A tryptophan on a beta strand, with a glutamate two places along, was the landmark of our site on [ribosomal protein bS18]-alanine N-acetyltransferase from Vibrio. All the structures and outcomes that follow were computed predictions, untested by experiment.

Our target was this sequence: MNISIVPMSSDHLDQIYQIECRAHSFPWKESIIRALDSRGACHHTLLIDGRVGGYFYAQNIVGEVSLLNIAVDPAHQGKGLGRQLLTFFLAFCEQHAVESVWLEVRASNLPAYQLYLNAGFNEVDRRFGYYPAENGREDAIIMSYFL

We began with this 82-residue minibinder: GKSLLEIVKEFGEENKDVKLSELDEDEQVLKLAYIPIFVYGDYMMLRLVQKAKSFEELKEYISQFMDIIKIKNENGEWEILN

Modelled complex:
Amino acid sequence: MNISIVPMSSDHLDQIYQIECRAHSFPWKESIIRALDSRGACHHTLLIDGRVGGYFYAQNIVGEVSLLNIAVDPAHQGKGLGRQLLTFFLAFCEQHAVESVWLEVRASNLPAYQLYLNAGFNEVDRRFGYYPAENGREDAIIMSYFL
Amino acid sequence: GKSLLEIVKEFGEENKDVKLSELDEDEQVLKLAYIPIFVYGDYMMLRLVQKAKSFEELKEYISQFMDIIKIKNENGEWEILN
């Protein structure tokens, strides 16, 4: 199994959107997934034997980075790919002189929350009702990583 | 003088009910900074306003932020603006 993480390109977007719809209960609009020309964008794609298996969307503005979306295809979960993506992302930030990374995670997403904690993120706030949910709304945990 | 963050906060409070389309370009920048910070608690926007050394730098940061902006609408649902 050959894993590589590369800058996101238009050739990836069909597969990325398919994963987005499978991986998230409330997926981003397709037009947002396809918007690659955003300033500060540093989006990357994880390839498994040349096919899309995961991705992250991130924006860097003067050393402040938001990790906007990160996903691994559910068909490939349980293989440490989420950790591999996150490790790559943080190394990328270090190499680009990033000062701070910000993210939001659903309070119920304990695996992702623990993954971020283990990677060195810290909880800085909680936002009540931040995310849509099946029976109303769900809180977000706001986390930061300082370089 | 007042910090840019104080200016953003005061403008947003005074113009809470004014639509973006009713504001001039500079006023739109202030409101587009205000909403993420003071309505939605966005820490990245707060940091950007704090880093800006002039209104012109703030305009540039807001312009870039808006390429991938997420703003909650009045029902608390994320709406991404182009």

That tryptophan was the target's W102. The binder's third helix laid Y43, M44 and R47 against it, then continued past target I61 and E64. The fourth helix ran from target I61 and R39 toward the loop carrying Y130.

## Trial 1: L48F

We start in the third helix with L48F, which lowered predicted affinity. Leucine had rested against target I61 and E64. Phenylalanine kept both and added V62, but the binder shifted, and its Y43 and M44 each lost a packing partner. The ring was probably too bulky.

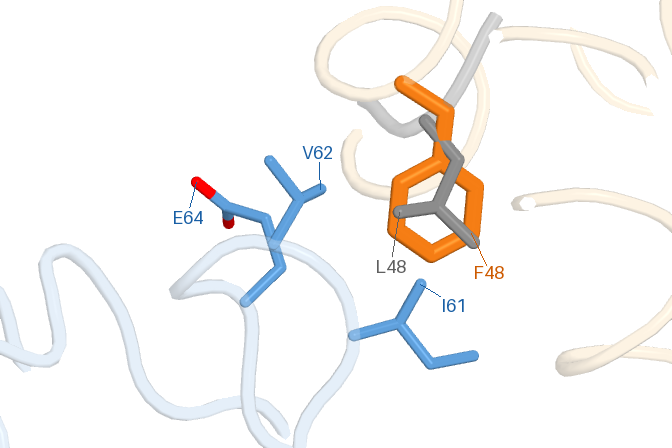
L48F beside target I61, V62 and E64, with the old side chain gray, the new one orange and target residues blue. The close-ups each come from a single predicted structure, whose polar contacts are dashed; a bond that most other predictions lack is treated as absent in the text.

## Trial 2: K51Y

With K51Y, a turn further along, predicted affinity fell sharply. Lysine had formed salt bridges with target E64 and E99 and a hydrogen bond to the backbone of V62. The mutant could not be placed reliably, but a neutral ring presumably suited this acidic patch poorly.

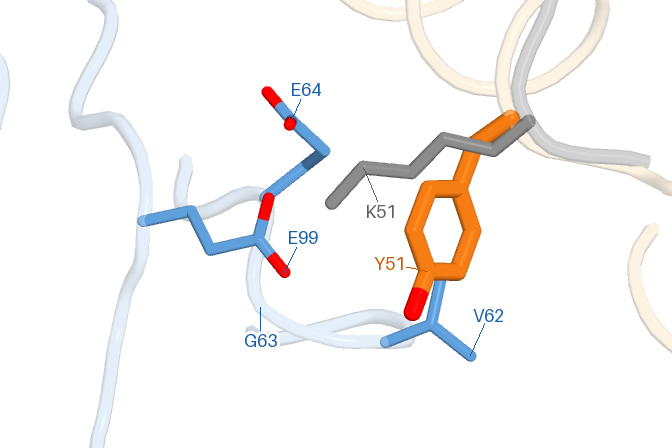
K51Y laid onto the earlier pose, near target V62, E64 and E99.

## Trial 3: Y43D/Y61N

Y43D/Y61N, in the third and fourth helices, came out far behind in the prediction. Binder Y43 had covered target W102, D125 and I142, while binder Y61 lay against target I61 and V62. No trustworthy pose emerged. Losing either ring could have mattered, as could putting a negative charge beside target D125.

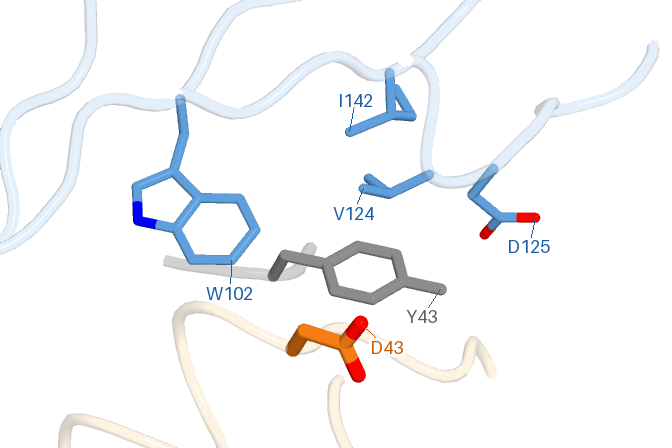
Y43D with target W102, V124, D125 and I142.

## Trial 4: G41V/L48A

Next came G41V/L48A, and a large decrease in predicted affinity. Binder G41, in a loop, had only grazed target R127. Valine may have strained that loop, and alanine offered less surface to target I61 and E64. With the binding mode uncertain, both remained guesses. The starting design was still the current lead.

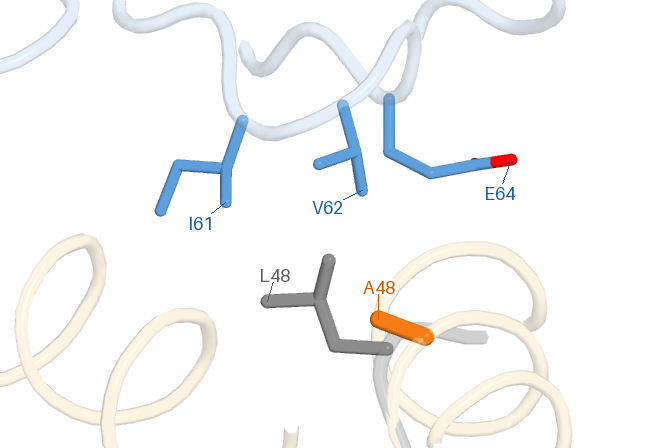
L48A laid onto the earlier pose, beside target I61, V62 and E64.

## Trial 5: K72L

K72L, in the fourth helix, increased predicted affinity and became the current lead. Lysine had touched target Y130 and hydrogen-bonded to its backbone, but it also sat near the positive R137. Leucine made no lasting contact at all. Relief from repulsion plausibly outweighed the lost bond.

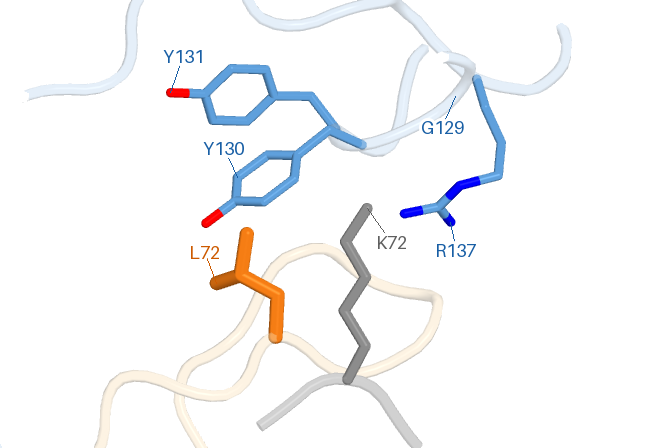
K72L near target Y130 and R137.

## Trial 6: E77Y

Adding the loop mutation E77Y was predicted to stabilize the complex, and it was carried forward. Glutamate had lacked a regular partner, whereas tyrosine settled against target Y130, Y131 and P132. Aromatic rings stack well on tyrosine and proline, which likely explained the gain. The pose also moved, bringing binder M44 onto target V65 and drawing binder D67 off target R39.

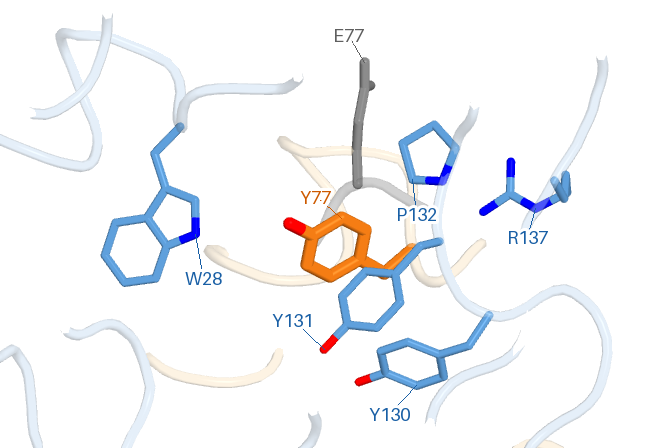
E77Y with target Y130, Y131 and P132, the old binder laid onto the new pose.

## Trial 7: M44S/Q64D

Predicted affinity fell with M44S/Q64D. In the third helix, methionine had spanned target I61, E64, V65, S66 and W102, of which serine reached only W102. In the fourth, the new aspartate formed a salt bridge with target R39, but binder E60 and S63 lost their bonds to that arginine. Either the thinner packing or this exchange could have been responsible.

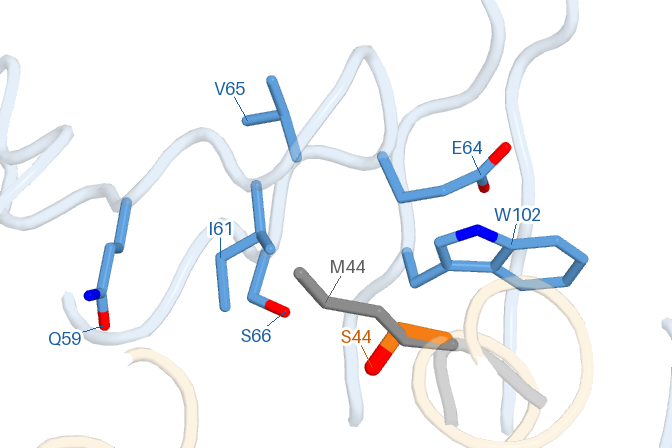
M44S among target I61, E64, V65, S66 and W102.

## Trial 8: V39S/Y77H

V39S/Y77H was predicted to destabilize the complex severely. Serine, in the second helix, gained hydrogen bonds to target E104 and R127. Histidine, however, left the target's Y130, Y131 and P132 and merely brushed R137. The smaller, more polar ring was a likely culprit, although the serine could have contributed.

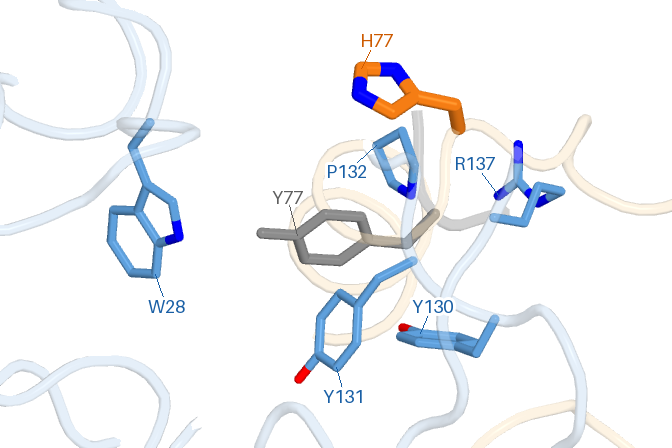
Y77H with target Y130, Y131, P132 and R137.

## Trial 9: L48I/E74Q

The prediction put L48I/E74Q behind the current lead. Isoleucine retained leucine's partners, target I61 and E64, and glutamine, in the fourth helix, added contacts with target W28 and the backbone of K29. Those contacts did not explain the decline, though binder D67 and N75 lost interactions elsewhere.

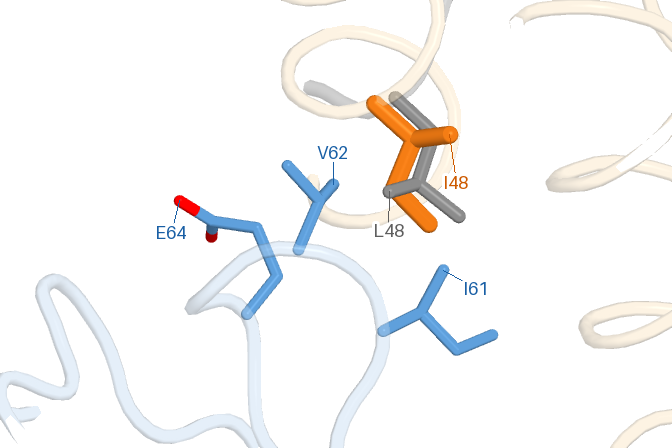
L48I against target I61, V62 and E64.

## Trial 10: I62M/L72K

I62M/L72K changed the fourth helix in two places, and predicted affinity rose, giving a new current lead. Neither residue at binder position 62 engaged the target consistently. The restored lysine now formed a salt bridge with target E104 and a hydrogen bond with Y130.

Why would removing a lysine help, and putting it back seem to help too? The pose had shifted with E77Y, apparently offering it an acidic partner where it had once faced an arginine. Still, I62M was never tried alone, so the credit could not be divided.

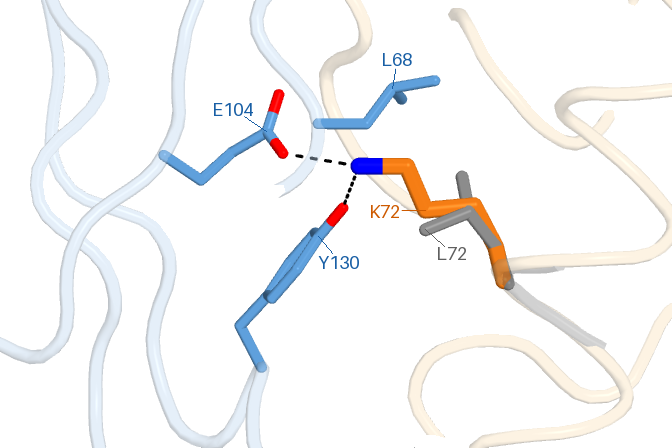
L72K with target L68, E104 and Y130.

## Trial 11: Y77F

Y77F left predicted affinity essentially unchanged, so tyrosine stayed. Phenylalanine lay against the same target residues, Y130, Y131 and P132. This suggested that the ring did the work in this binder loop and the hydroxyl was dispensable.

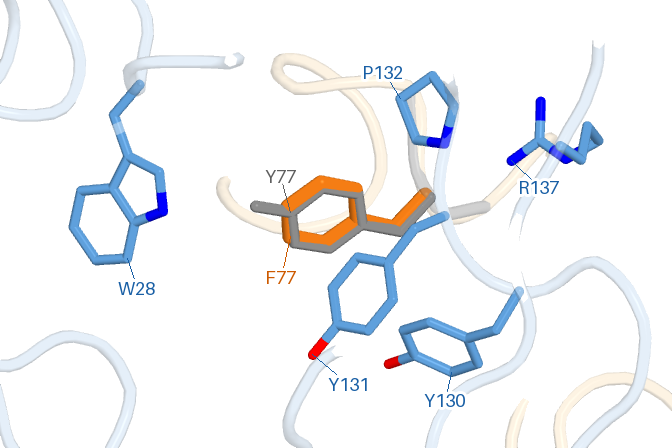
Y77F against target Y130, Y131 and P132.

## Trial 12: E74D

E74D, in the fourth helix, came out about level in the prediction and was not kept. The shorter acid still touched target I32, but a hydrogen bond from its backbone replaced the salt bridge to target K29. That bridge seemed replaceable.

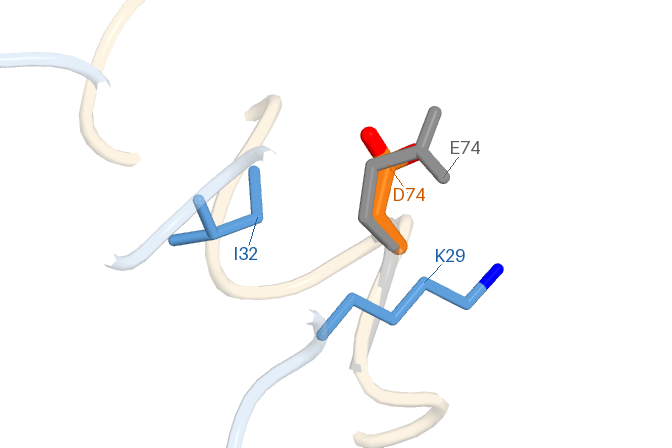
E74D beside target K29 and I32.

## Trial 13: Y40Q/Y43N

Swapping two rings for amides, Y40Q/Y43N decreased predicted affinity. In the second helix, position 40 traded a backbone hydrogen bond to target R127 for packing against it. Asparagine at 43 kept target W102 but lost V124, I142 and the hydrogen bond to D125. As in trial 3, the tyrosine's broad face looked valuable, though again it was not changed alone.

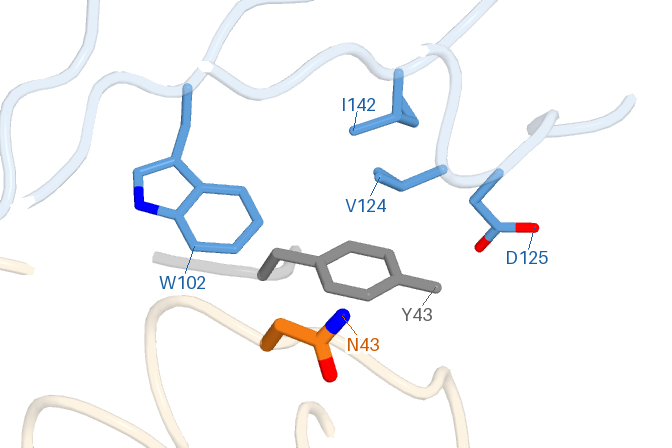
Y43N with target W102, V124, D125 and I142.

## Trial 14: K70Y

Predicted affinity held steady with K70Y, and the current lead stood. This fourth-helix lysine had by now only skimmed target I32. Tyrosine made fuller contact there, but the extra packing apparently added little.

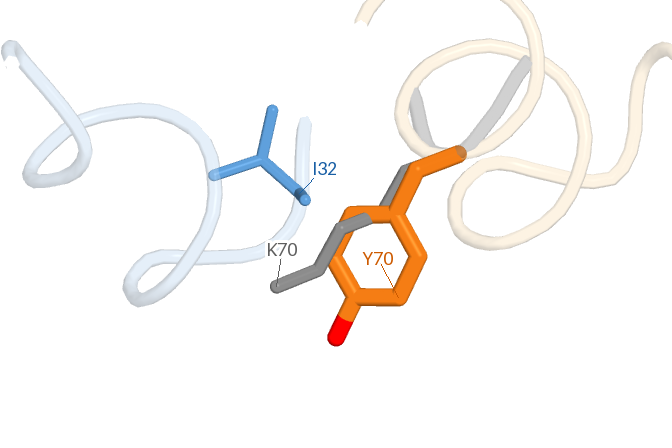
K70Y next to target I32.

## Trial 15: V39N/W78V

V39N/W78V was predicted to destabilize the complex. Binder position 39 lost its backbone hydrogen bond to target R127. In the binder's closing loop, valine still touched target Y130 and bonded to it backbone to backbone, but offered less surface than tryptophan. Binder Y43 also lost target D125 and I142, so the cost may have been spread across the interface.

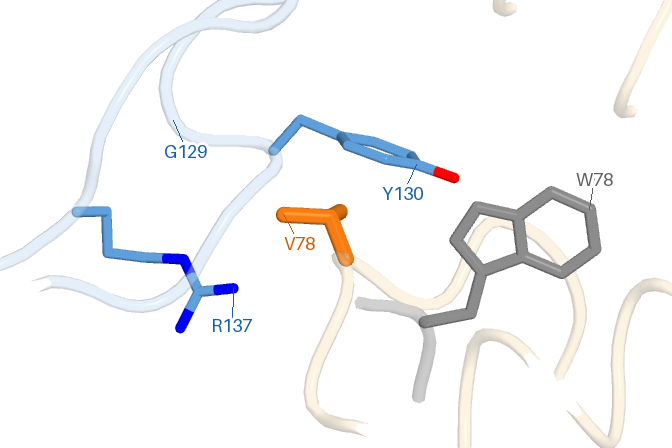
W78V near target G129, Y130 and R137.

## Trial 16: D42L/K51R

With D42L/K51R, predicted affinity fell steeply. The local contacts gave little warning: leucine removed a loop charge close to the similarly charged target E104, and arginine preserved lysine's bonds to target V62, E64 and E99. Nearby, however, binder V39 and Y40 lost their backbone bonds to target R127, and binder Y43 its bond to target D125. Perhaps aspartate had shaped the loop leading into the third helix, though arginine could not be cleared of blame.

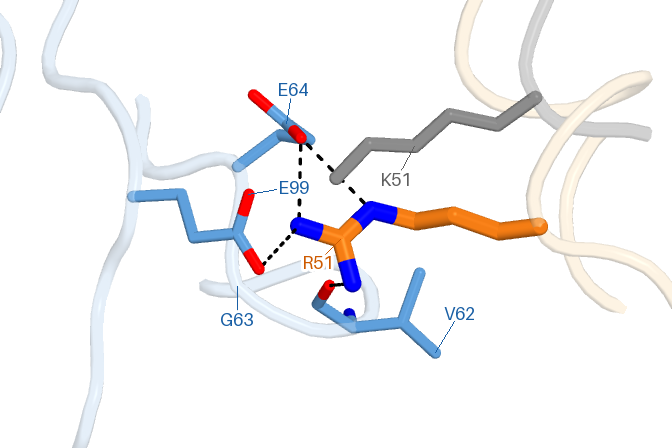
K51R with target V62, E64 and E99.

## Trial 17: I71T

I71T, in the fourth helix, came out behind in the prediction. Isoleucine had nestled against target W28 and I32, which the smaller, polar threonine scarcely reached. This hydrophobic patch appeared to need a larger nonpolar partner.

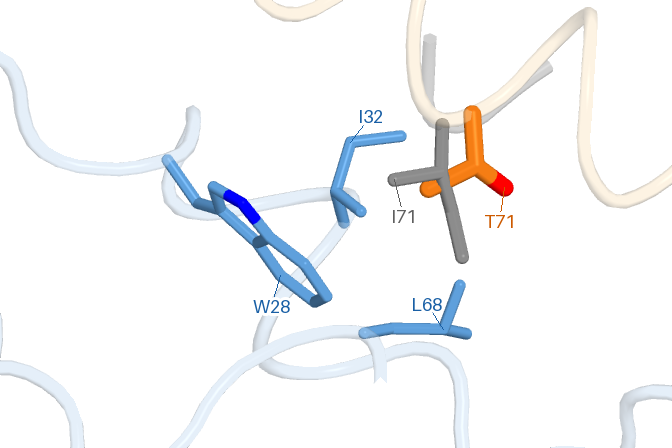
I71T with target W28, I32 and L68.

## What the target asked of a binder

The best design was that of trial 10, far ahead of the start in predicted affinity and with a confidently modelled interface. Since position 72 had returned to lysine, it differed only by I62M/E77Y.

Its sequence was: GKSLLEIVKEFGEENKDVKLSELDEDEQVLKLAYIPIFVYGDYMMLRLVQKAKSFEELKEYMSQFMDIIKIKNENGYWEILN

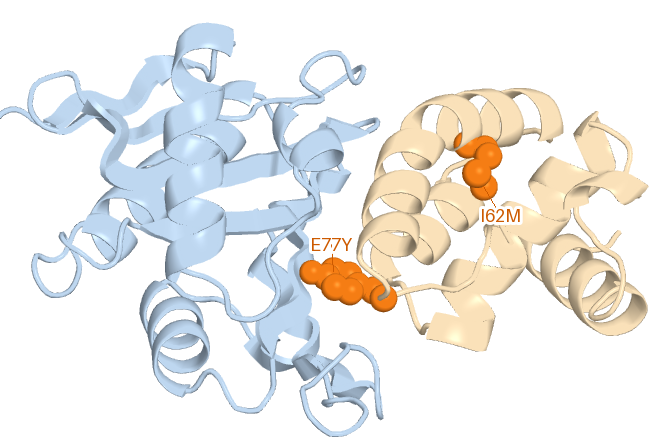
The final complex, with the target pale blue, the binder pale orange and the changed side chains, M62 and Y77, as orange spheres.

Along the target's strands, the predictions favored substantial packing from the third helix: tyrosine at binder position 43 over target W102 and I142, methionine at 44 between target I61 and W102, and leucine at 48. Binder R47 and K51 supplied positive charge beside target E64. In the fourth helix, Y61 and Q64 covered target I61, isoleucine at 71 suited target W28 and I32, and lysine at 72 seemed welcome once it could reach target E104. The clearest added contact was a six-membered aromatic ring at binder position 77 against target Y130, Y131 and P132, with binder W78 alongside.

The predictions disfavored phenylalanine at binder position 48, tyrosine at 51, threonine at 71 and, apparently, a positive charge near target R137. On the weaker evidence of paired mutations, they also argued against small polar residues at binder positions 43 and 44 and histidine at 77, and favored leaving the binder's stretch from V39 to D42 as it was.